Mutating a minibinder against a PurE domain-containing protein

The target is a PurE domain-containing protein from Bacteroidota.

Target sequence: MSQVAIIMGSKSDFNIMKEAIDVLESFGVKLKYDIVSAHRTPKKMIEYATNAEKNGIKVIIAGAGGAAHLPGMVASITSLPVMEYLLNLETQLMAGIQFYQSFKCLEEFL

Starting binder sequence: MSEQFLILAILLASAAIMSAAFGNMRIKFNIPPDGGPVSREELLKIRKEFKRFFKRQRKRIEKIKDPKIRRRQLKHLREHEEVVEKVFQKMLDS

A model of the two together, with the target as the first chain:
């Protein structure tokens, strides 16, 4: 039964999110991942967030570039911890990368 | 697999995402064979590696020329670091 769900807003986010997938798999963590567009597939996003806990998921890791709405919308629907990553790297070549992170609550695991 | 082990794995996955956005870094740790509780000594070692990771990310963010972006990124890094430290403190206090 998967314990961690990794979701991303588009296929272009996969190379960054794969780094997390590889780490979790190397530790033997059971995970699943999917592309979930809040704009193009809003029903899939709502169903994913609504059903995650029932399906055994304990933490959601969500990454999105562009409009960057996916992680926040998922966090508003589920009571599970959501680790949010904004992957918009517009200034990467100019020596700066923007990270936005918000947690619902990791304290619930402890 | 203990919840402490799962949380540690998630924190390391978080660091991997942040490293990939900056284009470089791996963190390696000894993992208990069956996912049992991580010893206090191993927890302290992992916390030290996170402190080194946050120090390196701070140095990279300090090189951002736009002061508004630099300040925002430093604020986000400090907030993430505070969460990580709270998690480690709870594990070490248990």
């Amino acid at each position: 039964m998967s314990q961690v769900a990794i979701i991303m807003g588009s296929k272009s986010d996969f190379n960054i999110m794969k780094e997390a997938i590889d780490v979790l798999e190397s530790f033997g963590v059971k995970l699943k991942y999917d592309i979930v567009s809040a704009h193009r597939t809003p029903k899939k996003m709502i169903e994913y967030a609504t059903n995650a806990e029932k399906n055994g998921i304990k933490v959601i890791i969500a990454g999105a570039g562009g409009a960057a709405h996916l992680p926040g919308m998922v966090a508003s629907i589920t009571s599970l911890p959501v680790m949010e990553y904004l992957l918009n790297l517009e200034t990467q070549l100019m020596a700066g990368i923007q990270f936005y992170q918000s947690f619902k609550c990791l304290e619930e695991f402890l | 697999m203990s919840e402490q082990f799962l949380i540690l794995a998630i924190l390391l996955a978080s660091a991997a995402i942040m490293s990939a956005a900056f284009g470089n870094m791996r963190i390696k740790f000894n993992i208990p064979p069956d996912g049992g509780p991580v010893s206090r000594e191993e927890l302290l070692k992992i916390r030290k590696e996170f402190k080194r990771f946050f120090k390196r990310q701070r140095k990279r963010i300090e090189k951002i020329k736009d002061p508004k972006i630099r300040r925002r990124q430093l604020k986000h890094l400090r907030e993430h670091e505070e969460v990580v430290e709270k998690v480690f403190q709870k594990m070490l206090d248990s």

Every structure and outcome described here comes from computation, and none has been measured.

Step 1. The binder mutations E3D+I10L+S14E+E79Q are predicted to stabilize the complex. In binder helix 1, L10 keeps the nonpolar contacts of isoleucine with target V4, V59 and M83 and adds L106. E14 preserves the hydrogen bond to target Y85 while its longer side chain reaches F99, and D3 settles against target F109. In helix 4, Q79 finds a partner in target Y100. Broader packing plausibly explains the gain, although the binder shifts and no mutation can be credited separately. This variant becomes the parent sequence.

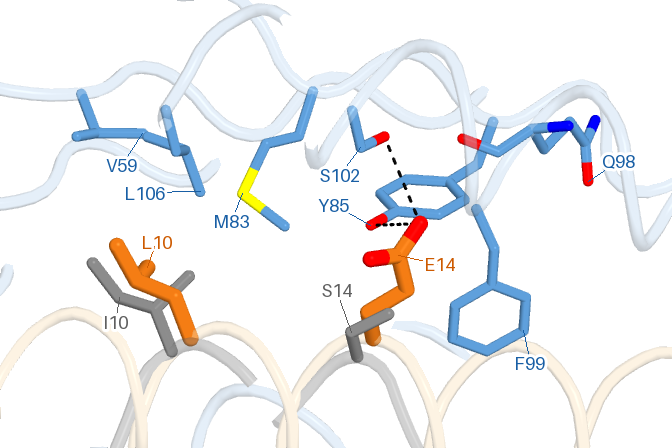
I10L+S14E near target V59, M83, Y85, F99 and L106, with old side chains in gray, new ones in orange and target residues in blue. The close-ups each come from a single predicted structure, whose polar contacts are dashed; the discussion ignores those that don't recur across predictions.

Step 2. I7V+V83H scores above the parent sequence. In binder helix 4, V83 meets only target F103, whereas H83 also lies against F99 and hydrogen bonds to S102. A ring with polar nitrogens seems suited to this mix of aromatic and hydroxyl groups. In helix 1, V7 retains target F109 and L110 and trades F103 for L106 as the binder repositions. Either mutation may contribute, and both are carried forward.

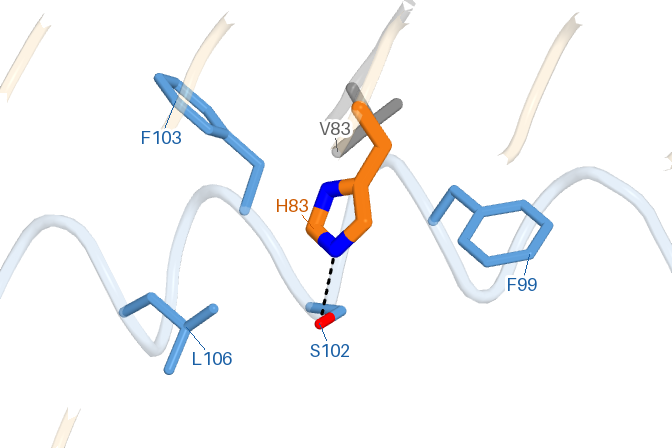
V83H beside target F99, S102, F103 and L106, with the old binder superimposed on the new pose.

Step 3. A13I+E14Q is strongly disfavored by the calculation, which finds no reliable placement for the binder. In the parent sequence, A13 of helix 1 fits against target A20 and L24, and E14 hydrogen bonds to target Y85 and S102. A branched isoleucine may crowd the target helix, or a neutral amide may accept those bonds less well than a carboxylate. Neither is kept.

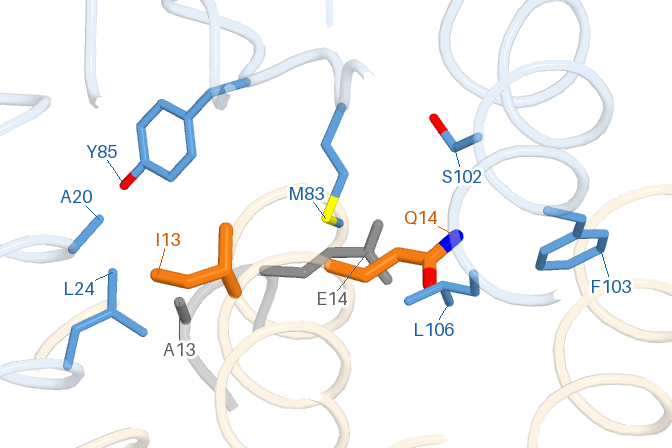
A13I+E14Q with target A20, L24, Y85 and S102.

Step 4. V7L+L10A+K86H+M91L is expected to be a much weaker binder and is discarded. Its pose is uncertain, so only the old contacts offer clues. Binder L10 occupies a hydrophobic patch formed by target V59, I61, M83 and L106, which alanine would probably leave underfilled. The other mutations could also disturb packing along the target's F103 to L110 segment.

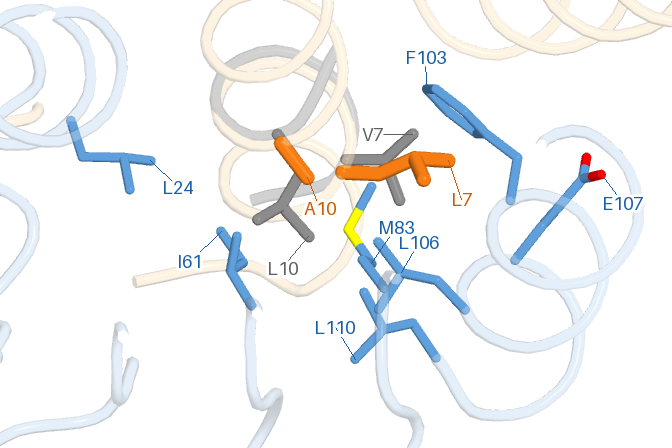
V7L+L10A among target I61, M83, L106 and L110.

Step 5. A9Y+L11D+M18Y+Q73G scores far below the parent sequence and yields no trustworthy model of the complex. Aspartate puts a charge where binder L11 covers target L106, and tyrosines add bulky rings near target V23 and F99. Glycine removes the side chain that meets target L93 and may loosen binder helix 4. Any of these could be responsible, and all are dropped.

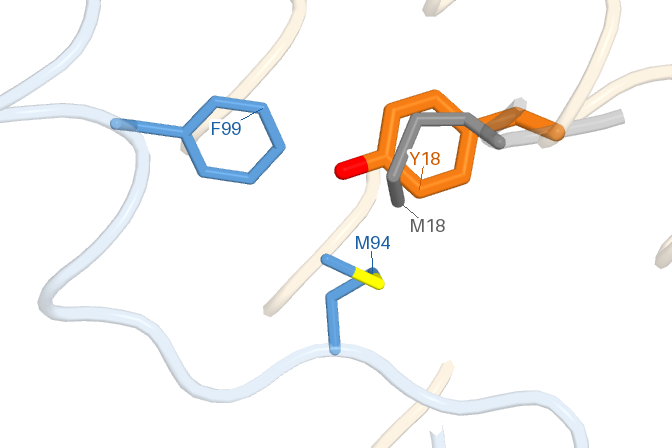
M18Y near target M94 and F99, with the variant superimposed on the earlier pose.

Step 6. F5V+A16H+M18Y+Q73V is predicted to destabilize the complex. In binder helix 1, V5 loses the contact that phenylalanine makes with target F27, and Y18 keeps target F99 but gives up M94. H16 adds target V23, while V73 stays on target L93. The lost packing may outweigh the additions, and the parent sequence stands.

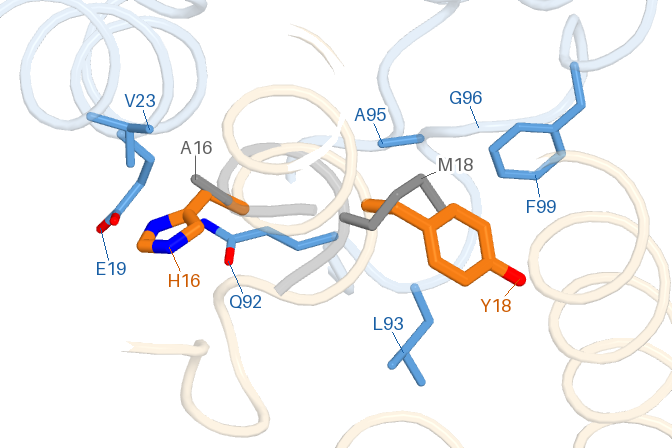
A16H+M18Y with target E19, V23, L93 and F99.

Step 7. L10E+K86R is heavily disfavored, leaving the binder without a dependable pose. Arginine preserves the charge of binder K86, which rests on target F103. The likelier cause is glutamate at position 10, since burying a carboxylate against target V59, I61 and M83 would strip it of water without supplying a polar partner. The pair is set aside.

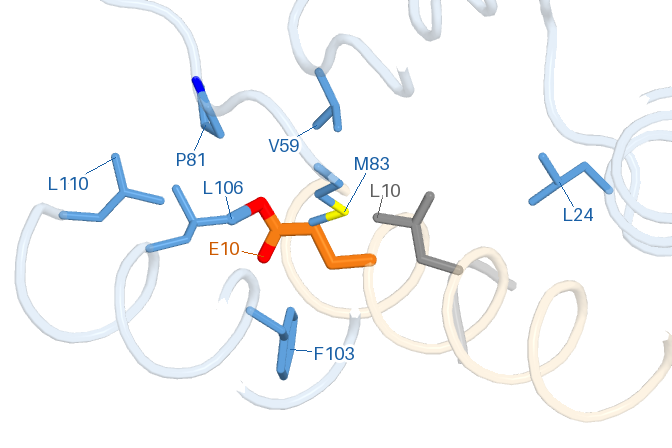
L10E among target L24, V59, M83 and L106.

Step 8. M1S+A20K+A21E+H83M is expected to be a weaker binder and is not retained. K20 in binder helix 2 forms a salt bridge with target E19, but S1 and E21 lose their predecessors' contacts with target V29 and Q92, respectively. Methionine at binder position 83 lies against target F103 and L106 without the hydrogen bond to S102. In the shifted pose, the new charge pair apparently fails to offset these losses.

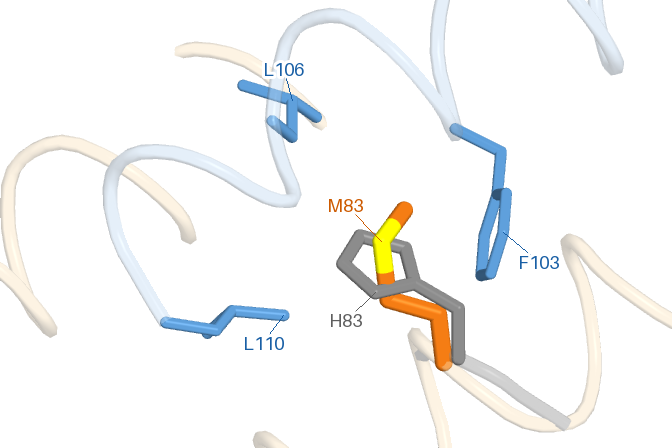
H83M beside target F103, L106 and L110, with the old binder overlaid on the new pose.

Step 9. E14D+F22Y scores about level with the parent sequence, which stays in place. The shorter D14 still hydrogen bonds to target Y85 and now packs against F103 as the binder moves. In helix 2, Y22 leaves target L93 and only grazes Q92. The result suggests that position 14 tolerates a shorter side chain when the bond to the target tyrosine survives.

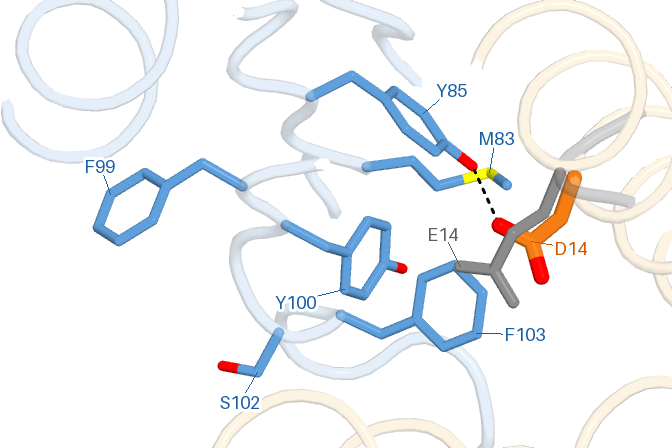
E14D with target Y85, F99, S102 and F103.

Step 10. L12A+F29Y is predicted to destabilize the complex severely, and no convincing arrangement emerges. In the parent sequence, L12 of helix 1 and the loop residue F29 both lean on target F27. Alanine would remove nonpolar cover from that ring, and tyrosine would bring a hydroxyl near it. The effects cannot be separated, and both mutations are rejected.

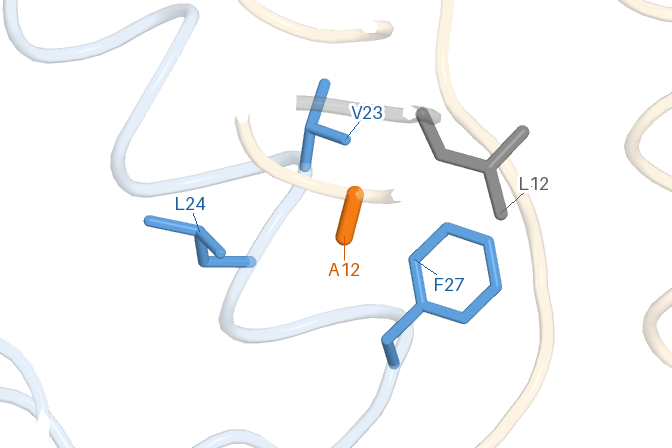
L12A facing target V23, L24 and F27.

Step 11. L12F is favored by the calculation and enters the parent sequence. Both leucine and phenylalanine at this helix 1 position contact target F27, so the gain involves no new partner. Because the mutation is made alone, the credit belongs to it. A reasonable inference is that the broader aromatic side chain fits the target ring better.

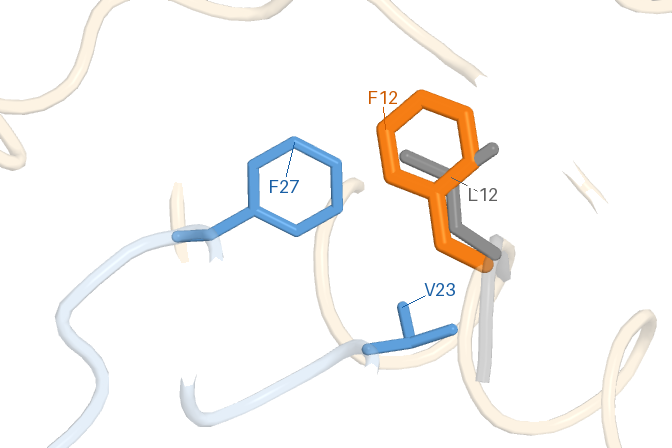
L12F beside target V23 and F27.

Step 12. F5Y+H80R is expected to be a stronger binder. Y5 in helix 1 keeps its ring against target F27 and adds a hydrogen bond to that residue's backbone, which a phenylalanine side chain cannot make. In helix 4, the long R80 spans target F99 and Y100, where histidine meets only F99. The pose shifts and other contacts are exchanged, so the share of each mutation is unknown. Both are carried forward.

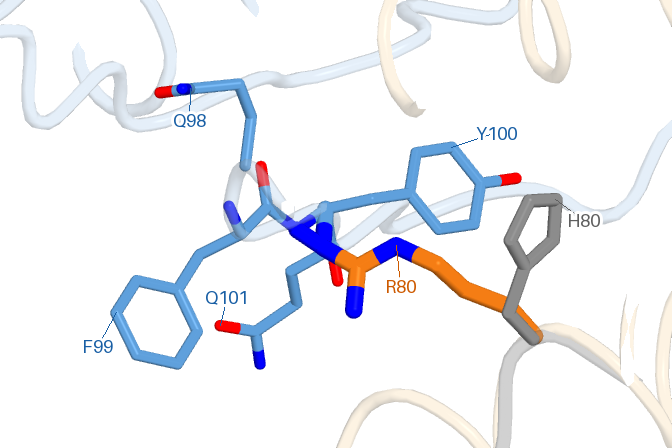
H80R near target F99 and Y100, with the old binder superimposed on the new pose.

Step 13. S19L scores far below the parent sequence and is dropped. Serine sits in the loop after binder helix 1 and merely brushes target G96, while leucine finds no consistent partner. Elsewhere, binder Q4 loses target L110, but binder L6, L11 and I17 gain packing. These contacts do not explain so large a decline.

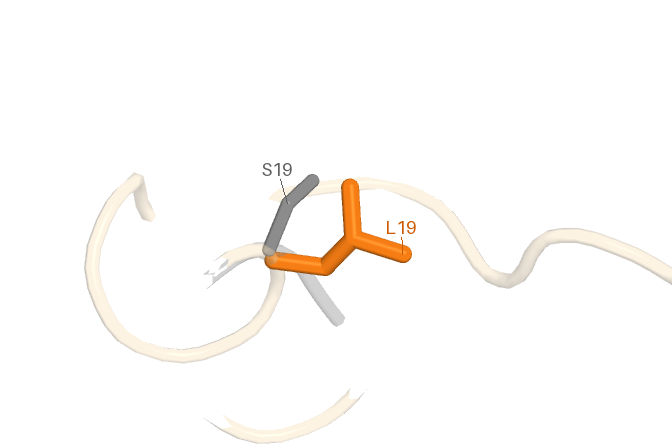
S19L, with no target residue near enough to be drawn.

Step 14. H83G is disfavored by the calculation. In the current parent sequence, H83 lies against target C105 and L106 and hydrogen bonds to the backbone of L106. Glycine gives up these interactions and makes only glancing contact with target F103. Their loss is the probable cause, perhaps compounded by greater flexibility in binder helix 4. Histidine stays.

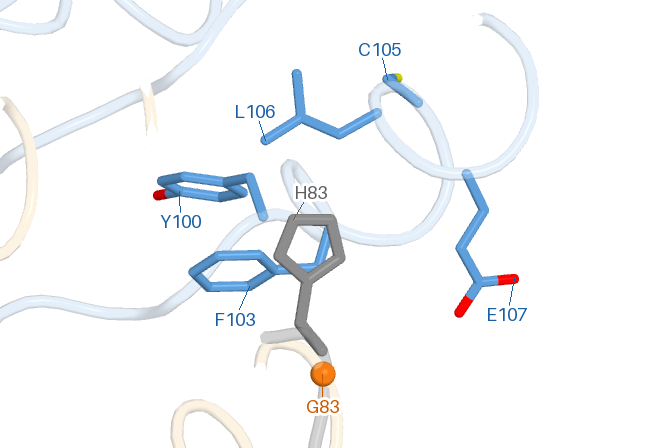
H83G with target F103, C105, L106 and E107.

Step 15. I17W is predicted to destabilize the complex. I17 in binder helix 1 nestles among target M17, A20 and Y85. Tryptophan leaves M17 and A20 to spread over target Y85 to L87 and Q98 to Y100, hydrogen bonding to Q98. Meanwhile, binder E14 loses both its packing and its hydrogen bond with target Y85. The large ring seems to displace interactions worth more than those it creates, and it is not adopted.

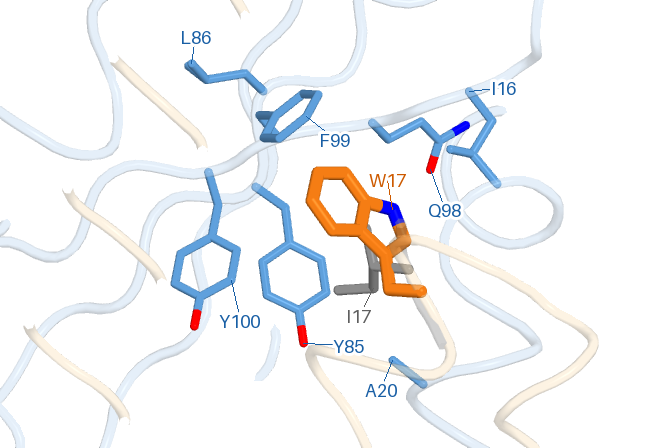
I17W among target A20, Y85, L86, Q98 and F99.

Step 16. I17Y+I61Y scores below the parent sequence, and neither mutation is kept. Binder Y17 hydrogen bonds to the backbone of target L86 but, like tryptophan, abandons target M17 and A20. The bond from binder E14 to target Y85 gives way to one involving backbone. In helix 3, Y61 loses isoleucine's contact with target I97. An aromatic ring again appears ill suited to position 17, although position 61 may share the blame.

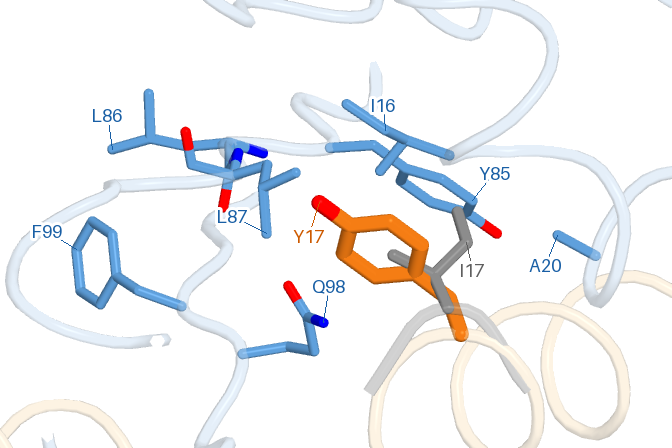
I17Y near target A20, Y85, L86 and L87.

Step 17. V7Y+E14V is expected to be a far weaker binder, with no well-defined position on the target. A valine side chain cannot reproduce the hydrogen bond from binder E14 to target Y85. Tyrosine may also be too large for the space that binder V7 fills beside target F109 and L110. The parent sequence is unchanged.

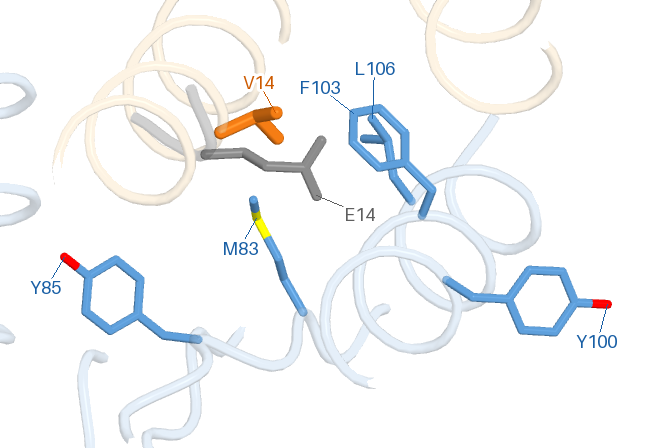
E14V with target M83, Y85, F103 and L106.

Step 18. A13E+E14N+A20E+K90L is strongly disfavored and cannot be placed reliably. Judging from the old contacts, binder E13 would press a charge against target A20, V23 and L24, and N14 might bond less well to target Y85. Binder E20 could repel target E19, while L90 lacks the amine with which lysine can bond to the backbone of target E107. No single cause is isolated, and the variant is discarded.

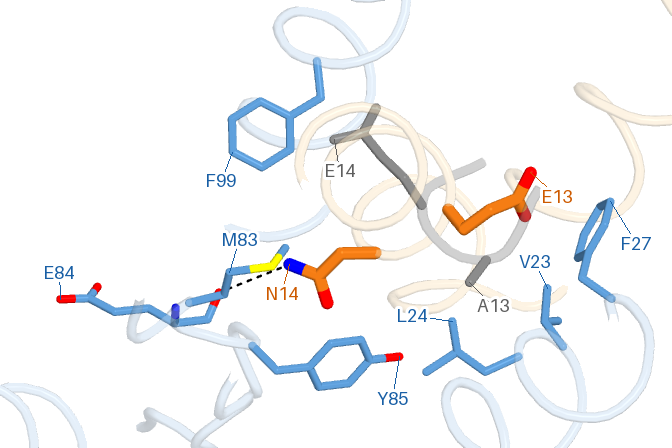
A13E+E14N near target V23, L24, M83 and Y85.

The best design is the parent sequence established in step 12, which scores far above the starting binder and has a confidently predicted interface. It carries E3D+F5Y+I7V+I10L+L12F+S14E+E79Q+H80R+V83H.

Final binder sequence: MSDQYLVLALLFAEAAIMSAAFGNMRIKFNIPPDGGPVSREELLKIRKEFKRFFKRQRKRIEKIKDPKIRRRQLKHLRQREEHVEKVFQKMLDS

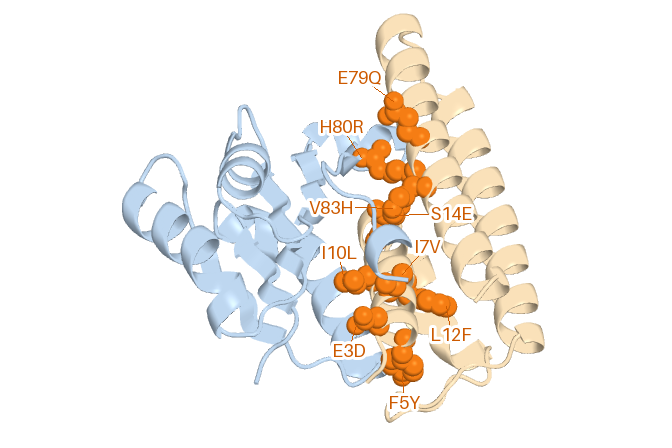
The whole final complex, with the target in pale blue, the binder in pale orange and side chains that differ from the start as orange spheres.

Against this target, the predictions favor a largely nonpolar helix 1 with well-placed polar groups. Binder position 10 suits an aliphatic residue such as leucine against target V59, I61, M83 and L106. Aromatic residues suit the surroundings of target F27, with phenylalanine at binder position 12 and a hydrogen-bonding tyrosine at 5. The favored designs also have a compact valine at 7, a small alanine at 13, an acidic group at 14 that bonds to target Y85, and isoleucine at 17. Helix 4 extends the interface through R80 on target F99 and Y100 and through H83, which combines packing with a hydrogen bond. The preferences at 12, 17 and 83 rest on single mutations, while the others are inferred from combinations.

The predictions argue directly against tryptophan at binder position 17, leucine in place of the loop serine at 19, and glycine at 83. Less directly, they warn against charge at 10, 11 or 13, added bulk at 7 or 13, trimming the side chains at 5, 10 or 12, and removing the carboxylate at 14. A new contact is not necessarily favored when it costs the packing and hydrogen bonds already in place.